# A nanobody against bacterial tRNA (guanine-N(1)-)-methyltransferase

An arginine on one of the target's helices was the landmark of this site, touched by both CDR2 and CDR3 of the starting nanobody. The target was a bacterial tRNA (guanine-N(1)-)-methyltransferase, and the binder was a 126-residue VHH. All structures here were modelled, and every verdict on binding came from a computer's assessment of the predicted interface, with nothing measured.

Target sequence: MITFHIITLFPEAIEAYLRASILGRAEKRGVLKFNLVNLRPFGLGRHRVVDNSPYGGGAGMVIKIEPMYRAIQSIKRKLKASAKGGSASGGNSSRLRPATDGQSKLLKARTILFSTRGKVFDQKAARRLARYDHLILIAGRYEGVDERVARYVADEEISIGEFVLSGGELPALVVTEAVARHIPGVLGKQESLEEWKGSYPVYTKPEAFVPDSRRKGTAWRVPKVLLSGNHKNIAAWRQKMGK

Starting nanobody: QVQLQESGGGLVAAGGSLRLSCAASGNTDALQTMGWYRQAPGKERELVASISAYGGTNYADSVKGRFTISRDNAKNTVYLAMASLKPEDTAVYYCAASHYYLIFPSSDWSGWYDYWGQGTQVTVSS

Here is the predicted structure of the unmutated complex.
Amino acid sequence: MITFHIITLFPEAIEAYLRASILGRAEKRGVLKFNLVNLRPFGLGRHRVVDNSPYGGGAGMVIKIEPMYRAIQSIKRKLKASAKGGSASGGNSSRLRPATDGQSKLLKARTILFSTRGKVFDQKAARRLARYDHLILIAGRYEGVDERVARYVADEEISIGEFVLSGGELPALVVTEAVARHIPGVLGKQESLEEWKGSYPVYTKPEAFVPDSRRKGTAWRVPKVLLSGNHKNIAAWRQKMGK
Amino acid sequence: QVQLQESGGGLVAAGGSLRLSCAASGNTDALQTMGWYRQAPGKERELVASISAYGGTNYADSVKGRFTISRDNAKNTVYLAMASLKPEDTAVYYCAASHYYLIFPSSDWSGWYDYWGQGTQVTVSS
Repeated sequence: MITFHIITLFPEAIEAYLRASILGRAEKRGVLKFNLVNLRPFGLGRHRVVDNSPYGGGAGMVIKIEPMYRAIQSIKRKLKASAKGGSASGGNSSRLRPATDGQSKLLKARTILFSTRGKVFDQKAARRLARYDHLILIAGRYEGVDERVARYVADEEISIGEFVLSGGELPALVVTEAVARHIPGVLGKQESLEEWKGSYPVYTKPEAFVPDSRRKGTAWRVPKVLLSGNHKNIAAWRQKMGK
Repeated sequence: QVQLQESGGGLVAAGGSLRLSCAASGNTDALQTMGWYRQAPGKERELVASISAYGGTNYADSVKGRFTISRDNAKNTVYLAMASLKPEDTAVYYCAASHYYLIFPSSDWSGWYDYWGQGTQVTVSS
């Protein structure tokens, strides 16, 4: 069962999206898990400071390495405790941690930072990431996280396109949704098949749409092949029109 | 550095009501989720209800429609209003709090709660 750990300053906004989506229903069914990690409590001092102005000048604020590192390590410590398969309470367990038993409980985790410098996300990356037990998604300021996170802490940087955003929350949700679609039980049976190799144009009722009822000669029509009931011709058309 | 104190447990007849309280003290500003777990004799601890810092709630199927979780932020107190109690609700009820923002926690999330109360007994007589 995959768990998505999303480090953010805005957990309530992410919660609102997840509750309104099929992803929230999937978590309630127990097919995946979400852990929202509020970055603010890891901030320094009475004001819980998480950012500062950049060394070398420049506009904006940068998320500090220390709060982010501590947030990530708090998650990783919980994962190590879970992977050991037992509590230290009771002390004398006959299920001691032999090398083979301890190795069978090792969990796969991946830490992801979002930036325009990252590799552009695609369906192949979504399938790859779906194989992990844990994804740690860093949704701090977009382009404004101390570089030591990218260099020493994150396992990879991912981009969702060549544009700048105010935060990493939207990229984190894009990756979350795309990865989750590959998890059994999230989609309906037919939609849970392997990813479509392309898309093709789709039409539904009515067969003709007249945008301006005073100009009936301007009807926007469904291609006749789709109305024919000839499934061989429809399949050929879809293959030709698909990308 | 967070302490949780439950109150309001006791003996009640089937069909009756109780209200549990959990007062949090100490460094409570970092708490993101609070909730109630219960453990009957010979059973594993199970989730009853949870509430996030911003008011989102989650309930076990066995208590939906009968139990209500709520929070008084000014008092750092979480309540569990229990109505239409059944003998099967007999258990020790534990308050728990987490630094993690958990949307739909379940019984297997118990390791993600950082603080636990000592528990309060609820006994429902038939």

Numbering runs sequentially along each chain, without an antibody numbering scheme. The arginine was the target's Arg19, which lay beside exposed strands that included Lys33 through Asn38. Beyond them, another helix presented Ser74, Ile75, Lys78 and Leu79. Each candidate carried one mutation and was compared with the current lead, initially the starting nanobody.

## CDR3 against the Lys78 helix

The first candidate carried Y100H in CDR3. The binder's Tyr100 had rested against the target's Asn35, Val37 and Lys78 and formed hydrogen bonds with Ser74. Predicted binding was much weaker. His100 hydrogen-bonded to Asn35 and touched Ser74 and Ile75, but no longer packed against Val37 or Lys78. A smaller, more polar ring probably made a poor cover for this partly hydrophobic patch between strand and helix.

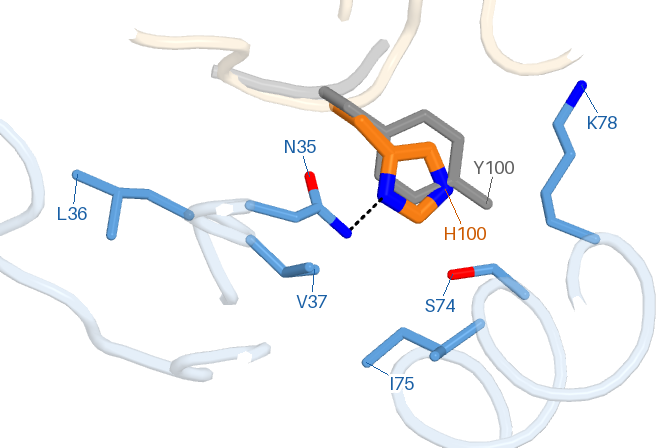
Y100H near target Asn35, Val37, Ser74 and Lys78, with the old side chain in gray, the new one in orange and target residues in blue. Throughout, dashed lines are the polar contacts of just the one model drawn; the text goes by what most predictions agree on, which may be fewer bonds.

Y113H changed a CDR3 tyrosine that had only grazed the target's Lys78. The mutation was predicted to diminish binding. His113 made no consistent contact with the target, but so little had been lost that the contacts did not explain the result. The tyrosine may have helped support the loop.

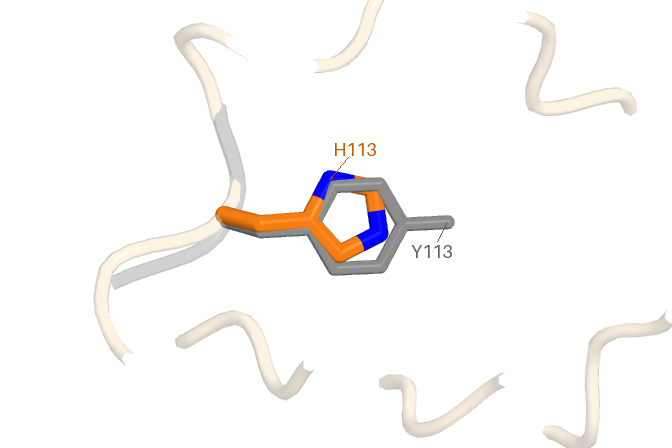
Y113H, with no target residue near enough to be drawn.

Next door, W112F replaced a tryptophan that had lain against the target's His5, Lys78 and Leu79. By the model, this candidate was far less likely to bind. Phe112 still met His5 and Lys78 but fell short of Leu79. It was unclear whether that modest change in packing accounted for so large a penalty.

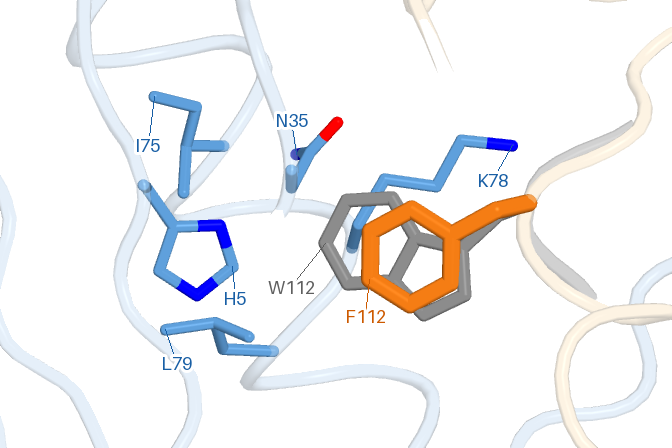
W112F among target His5, Asn35, Lys78 and Leu79.

## CDR3 along the Arg19 helix and the neighboring strand

I103E put a carboxylate where the binder's isoleucine had nestled among the target's Glu15, Leu18, Arg19 and Leu36. Predicted binding fell sharply, and the model could not place the binder with confidence, so no new contacts could be trusted. Although Arg19 offered a positive charge, burying glutamate beside leucines and the negative Glu15 was probably too costly.

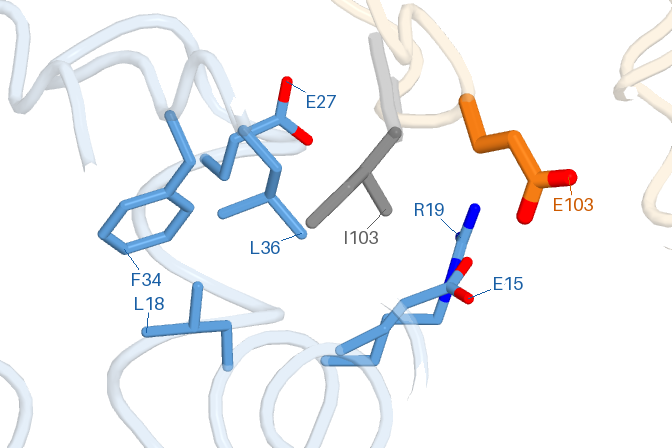
I103E near target Glu15, Leu18, Arg19 and Leu36.

The W109T candidate altered a CDR3 tryptophan that had stretched along the target's strand at Lys33, Phe34 and Asn35. It was expected to reduce affinity greatly. Thr109 merely brushed Lys33, and contacts shifted elsewhere, with the binder's Phe104 losing target Lys28 and CDR2 gripping Arg19 differently. The broad indole had likely covered the strand in a way that a short side chain could not.

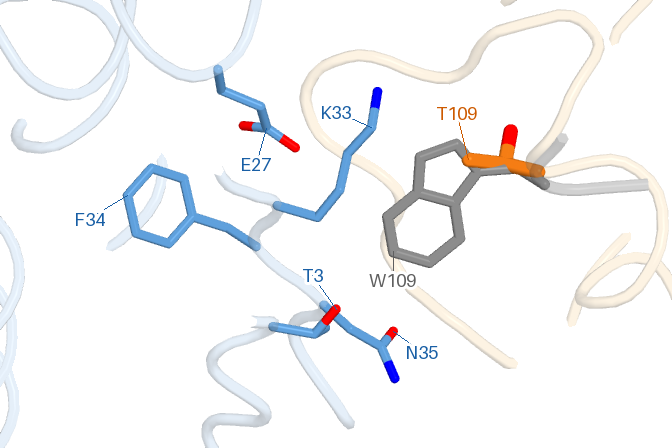
W109T beside target Lys33, Phe34 and Asn35.

With F104N, the mutation fell on a CDR3 ring that had packed against the target's Arg19, Gly24, Glu27 and Lys28. Predicted binding was reduced. Asn104 hydrogen-bonded to Arg19 and Glu27 but lost Gly24 and Lys28, and the binder's Thr57 lost its backbone bond to Arg19. Charged side chains have long nonpolar stems, and glycine leaves room for a ring, so the new polar bonds apparently could not replace the aromatic packing.

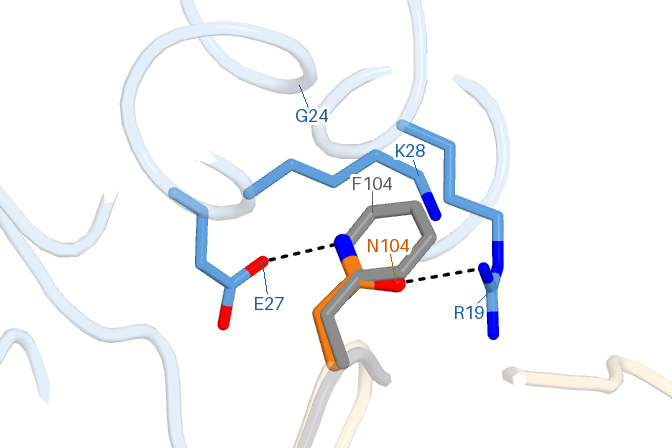
F104N near target Arg19, Gly24, Glu27 and Lys28.

Y101H came next. The binder's Tyr101 had touched the target's Pro11, Glu15 and Leu36, with a hydrogen bond to Glu15 and a backbone-to-backbone bond with Leu36. Predicted binding was essentially unchanged, and the lead stayed as it was. His101 reproduced all of these contacts, suggesting that nothing here specifically required tyrosine.

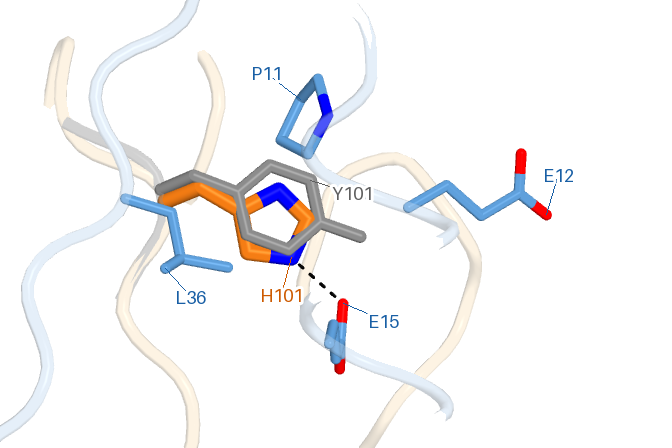
Y101H beside target Pro11, Glu15 and Leu36.

I103T returned to the isoleucine seated among the target's Glu15, Leu18, Arg19 and Leu36. This candidate's predicted binding was far weaker. Thr103 formed hydrogen bonds to Glu15 and Arg19 but gave up the packing. The binder's Phe104 picked up target Leu18, Phe34 and Leu36, as though filling a vacancy, while Tyr100 lost part of its hold. Together with the glutamate result, this pointed to a pocket that favored nonpolar side chains.

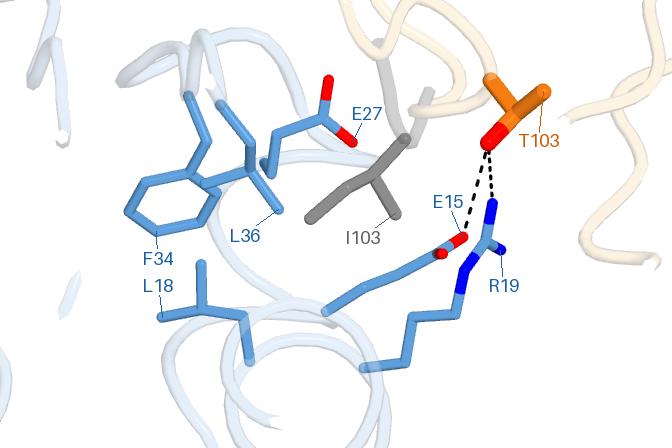
I103T among target Glu15, Leu18, Arg19, Phe34 and Leu36.

F104Y added a hydroxyl to the binder ring lying against the target's Arg19, Gly24, Glu27 and Lys28. Predicted binding was improved, and this candidate became the current lead. Tyr104 preserved the packing and added a hydrogen bond to Arg19. Unlike asparagine, it offered a polar group while keeping the ring, which plausibly suited these charged surroundings.

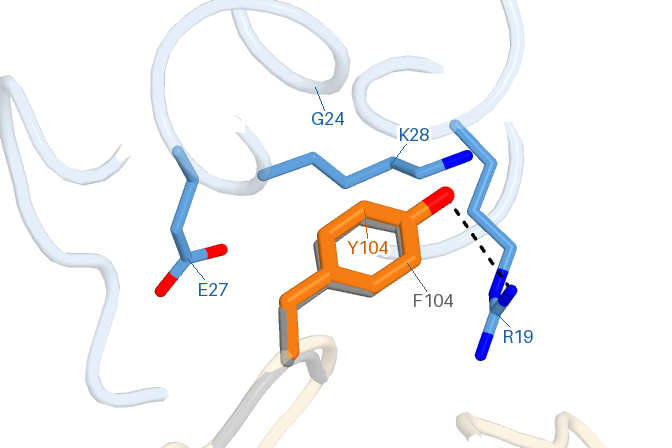
F104Y against target Arg19, Gly24, Glu27 and Lys28.

## Around Val37, Pro41 and Leu36

On the lead carrying F104Y, Y100F removed the hydroxyl from the tyrosine that had packed on the target's Asn35, Val37 and Lys78 and bonded to Ser74. Predicted binding held about level, so the mutation was not kept. Phe100 lost the hydrogen bonds but retained the packing and also leaned on Ser74 and Ile75. Set beside histidine, it suggested that a large hydrophobic ring mattered more than the bonds to Ser74.

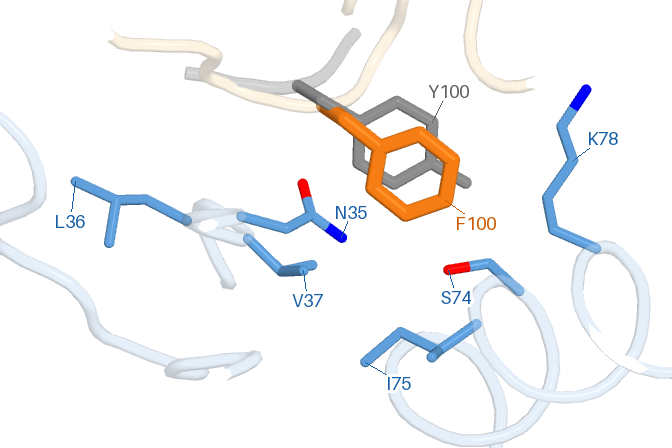
Y100F near target Asn35, Val37, Ser74, Ile75 and Lys78.

In CDR1, D29F replaced an aspartate that had made only glancing contact with the target's Arg48. The model found this candidate about as likely to bind as the lead, and it was not carried forward. Phe29 packed against Pro41 and Arg48, while the binder's Trp109 lost target Phe34. Extra contact at this edge seemed to offer no net benefit.

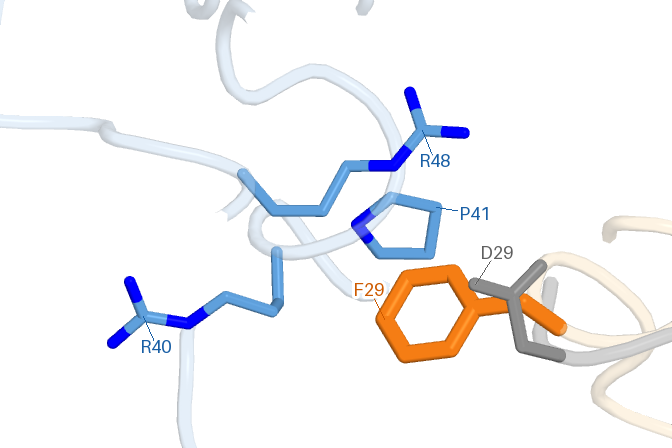
D29F near target Arg40, Pro41 and Arg48.

Y101V shortened the CDR3 residue that had touched the target's Pro11, Glu15 and Leu36, hydrogen-bonding to Glu15 and to the Leu36 backbone. It was predicted to boost binding and joined F104Y in the current lead. Val101 kept only the packing and backbone bond with Leu36. Elsewhere in the binder, Tyr54 reached target Pro11, Ile103 gained a backbone bond to Arg19, and Tyr104 exchanged its Arg19 hydrogen bond for a backbone bond to Glu27.

Valine favors extended backbone conformations, so it may have supported the pairing with the target's strand while letting its neighbors settle. Tyrosine, histidine and valine all preserved that backbone bond, whereas the bond to Glu15 appeared dispensable.

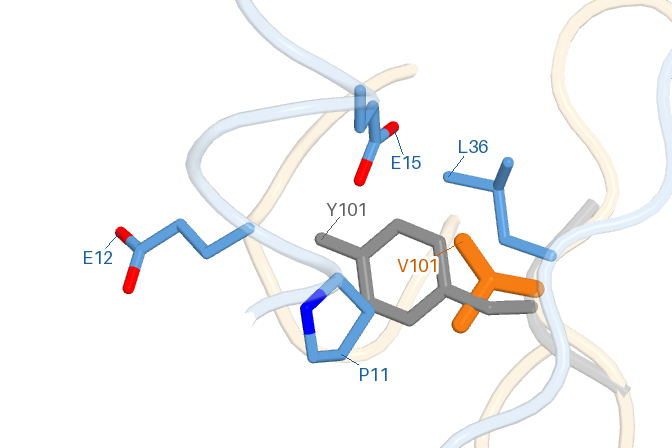
Y101V beside target Pro11, Glu15 and Leu36.

## The far end of CDR3

W112Y was made on the lead carrying Y101V and F104Y, where the binder's Trp112 touched the target's His5, Asn35, Lys78 and Leu79. There was no clear change in predicted binding, and tryptophan stayed. Tyr112 packed only on Asn35, while the binder's Gly56 gained a backbone bond to target Arg19, Val101 gained Pro11 and Glu15, and Tyr100 and Trp109 each lost some contact.

Tyrosine had thus shed more of this position's packing than phenylalanine had, so losing Leu79 could not by itself explain the earlier penalty. A ring with a polar group may have been preferred, but the two mutations were made on different leads, and the contacts did not settle it.

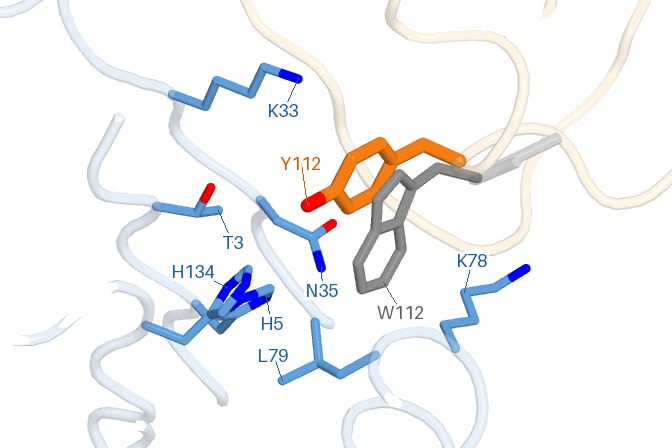
W112Y near target His5, Asn35, Lys78 and Leu79.

Y113K revisited the binder tyrosine that only skimmed the target's Lys78. Predicted binding was weaker. Lys113 found no lasting partner, the binder's Asp108 lost its salt bridge to target Lys33, and Tyr104 stopped packing on Arg19. These distant changes fitted the idea that Tyr113 helped hold CDR3 in shape, a role neither histidine nor lysine seemed to fill.

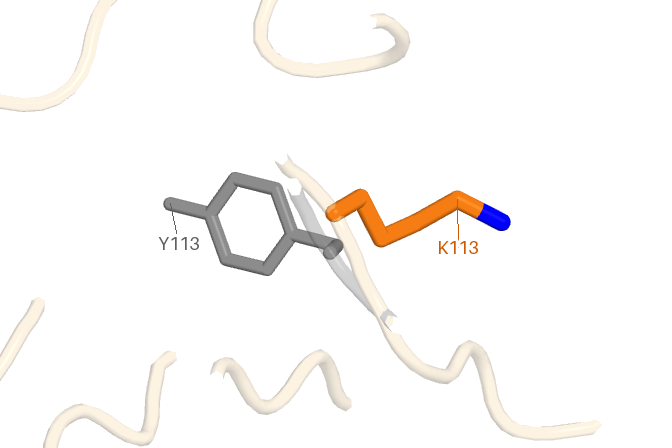
Y113K, with no target residue close enough to appear.

## Beside Glu15 and Arg19

I103V trimmed the binder isoleucine, which in the current lead packed against the target's Glu15, Arg19 and Leu36 and made a backbone bond to Arg19. Expected affinity was about the same, so isoleucine remained. Val103 kept those contacts and added Phe34. Valine and threonine are similar in size, so their different outcomes, albeit on different leads, implicated polarity more than lost bulk.

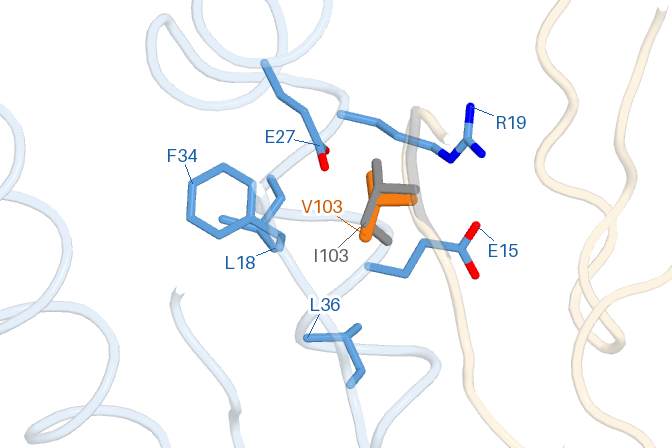
I103V among target Glu15, Arg19, Phe34 and Leu36.

In CDR2, G56E added an acidic side chain where glycine had only lightly touched the target's Glu15 and Arg19. The mutation was expected to reduce affinity. Glu56 packed against both and formed a salt bridge with Arg19, but the binder's Ser52 lost its hydrogen bond to Glu15. Repulsion from Glu15, or the loss of glycine's backbone freedom, may have outweighed the salt bridge.

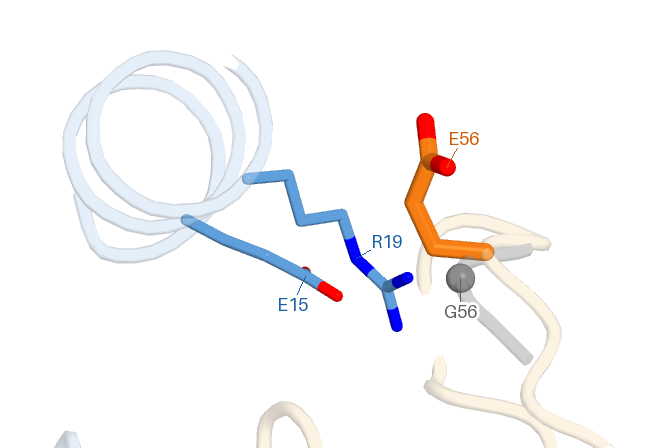
G56E beside target Glu15 and Arg19.

## What this target wants from a binder

The best design overall carried Y101V and F104Y. Its predicted binding was stronger than that of the starting nanobody, and its interface was modelled with confidence.

Final nanobody: QVQLQESGGGLVAAGGSLRLSCAASGNTDALQTMGWYRQAPGKERELVASISAYGGTNYADSVKGRFTISRDNAKNTVYLAMASLKPEDTAVYYCAASHYVLIYPSSDWSGWYDYWGQGTQVTVSS

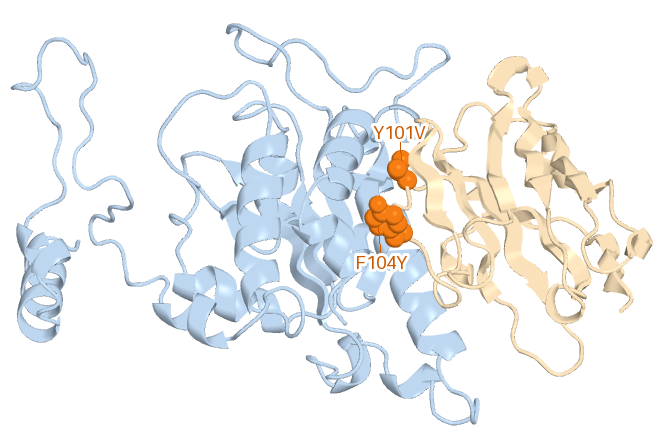
The final complex, with the target in pale blue, the binder in pale orange and the side chains that differ from the start as orange spheres.

The predictions favored an interface carried by CDR3. Binder position 100 suited tyrosine or phenylalanine over target Val37 and Lys78, and position 101 did best with valine, its backbone paired with target Leu36. Position 103 called for isoleucine or valine between the Arg19 helix and that strand, while 104 did best with tyrosine across target Arg19, Gly24, Glu27 and Lys28.

Farther along the binder, the predictions favored tryptophan at 109, tryptophan or tyrosine at 112, and tyrosine at 113 despite its slight contact. The binder's Asp108 and Asp114 formed salt bridges with target Lys33 and Lys78, though neither was mutated to test its contribution.

The predictions argued against polar or charged residues at binder position 103, small polar replacements for the rings at 100, 104 and 109, phenylalanine at 112, histidine or lysine at 113, and glutamate at 56. Even around Arg19, a new hydrogen bond or salt bridge was not enough for a predicted gain, and the model favored designs that preserved the nonpolar and aromatic packing there.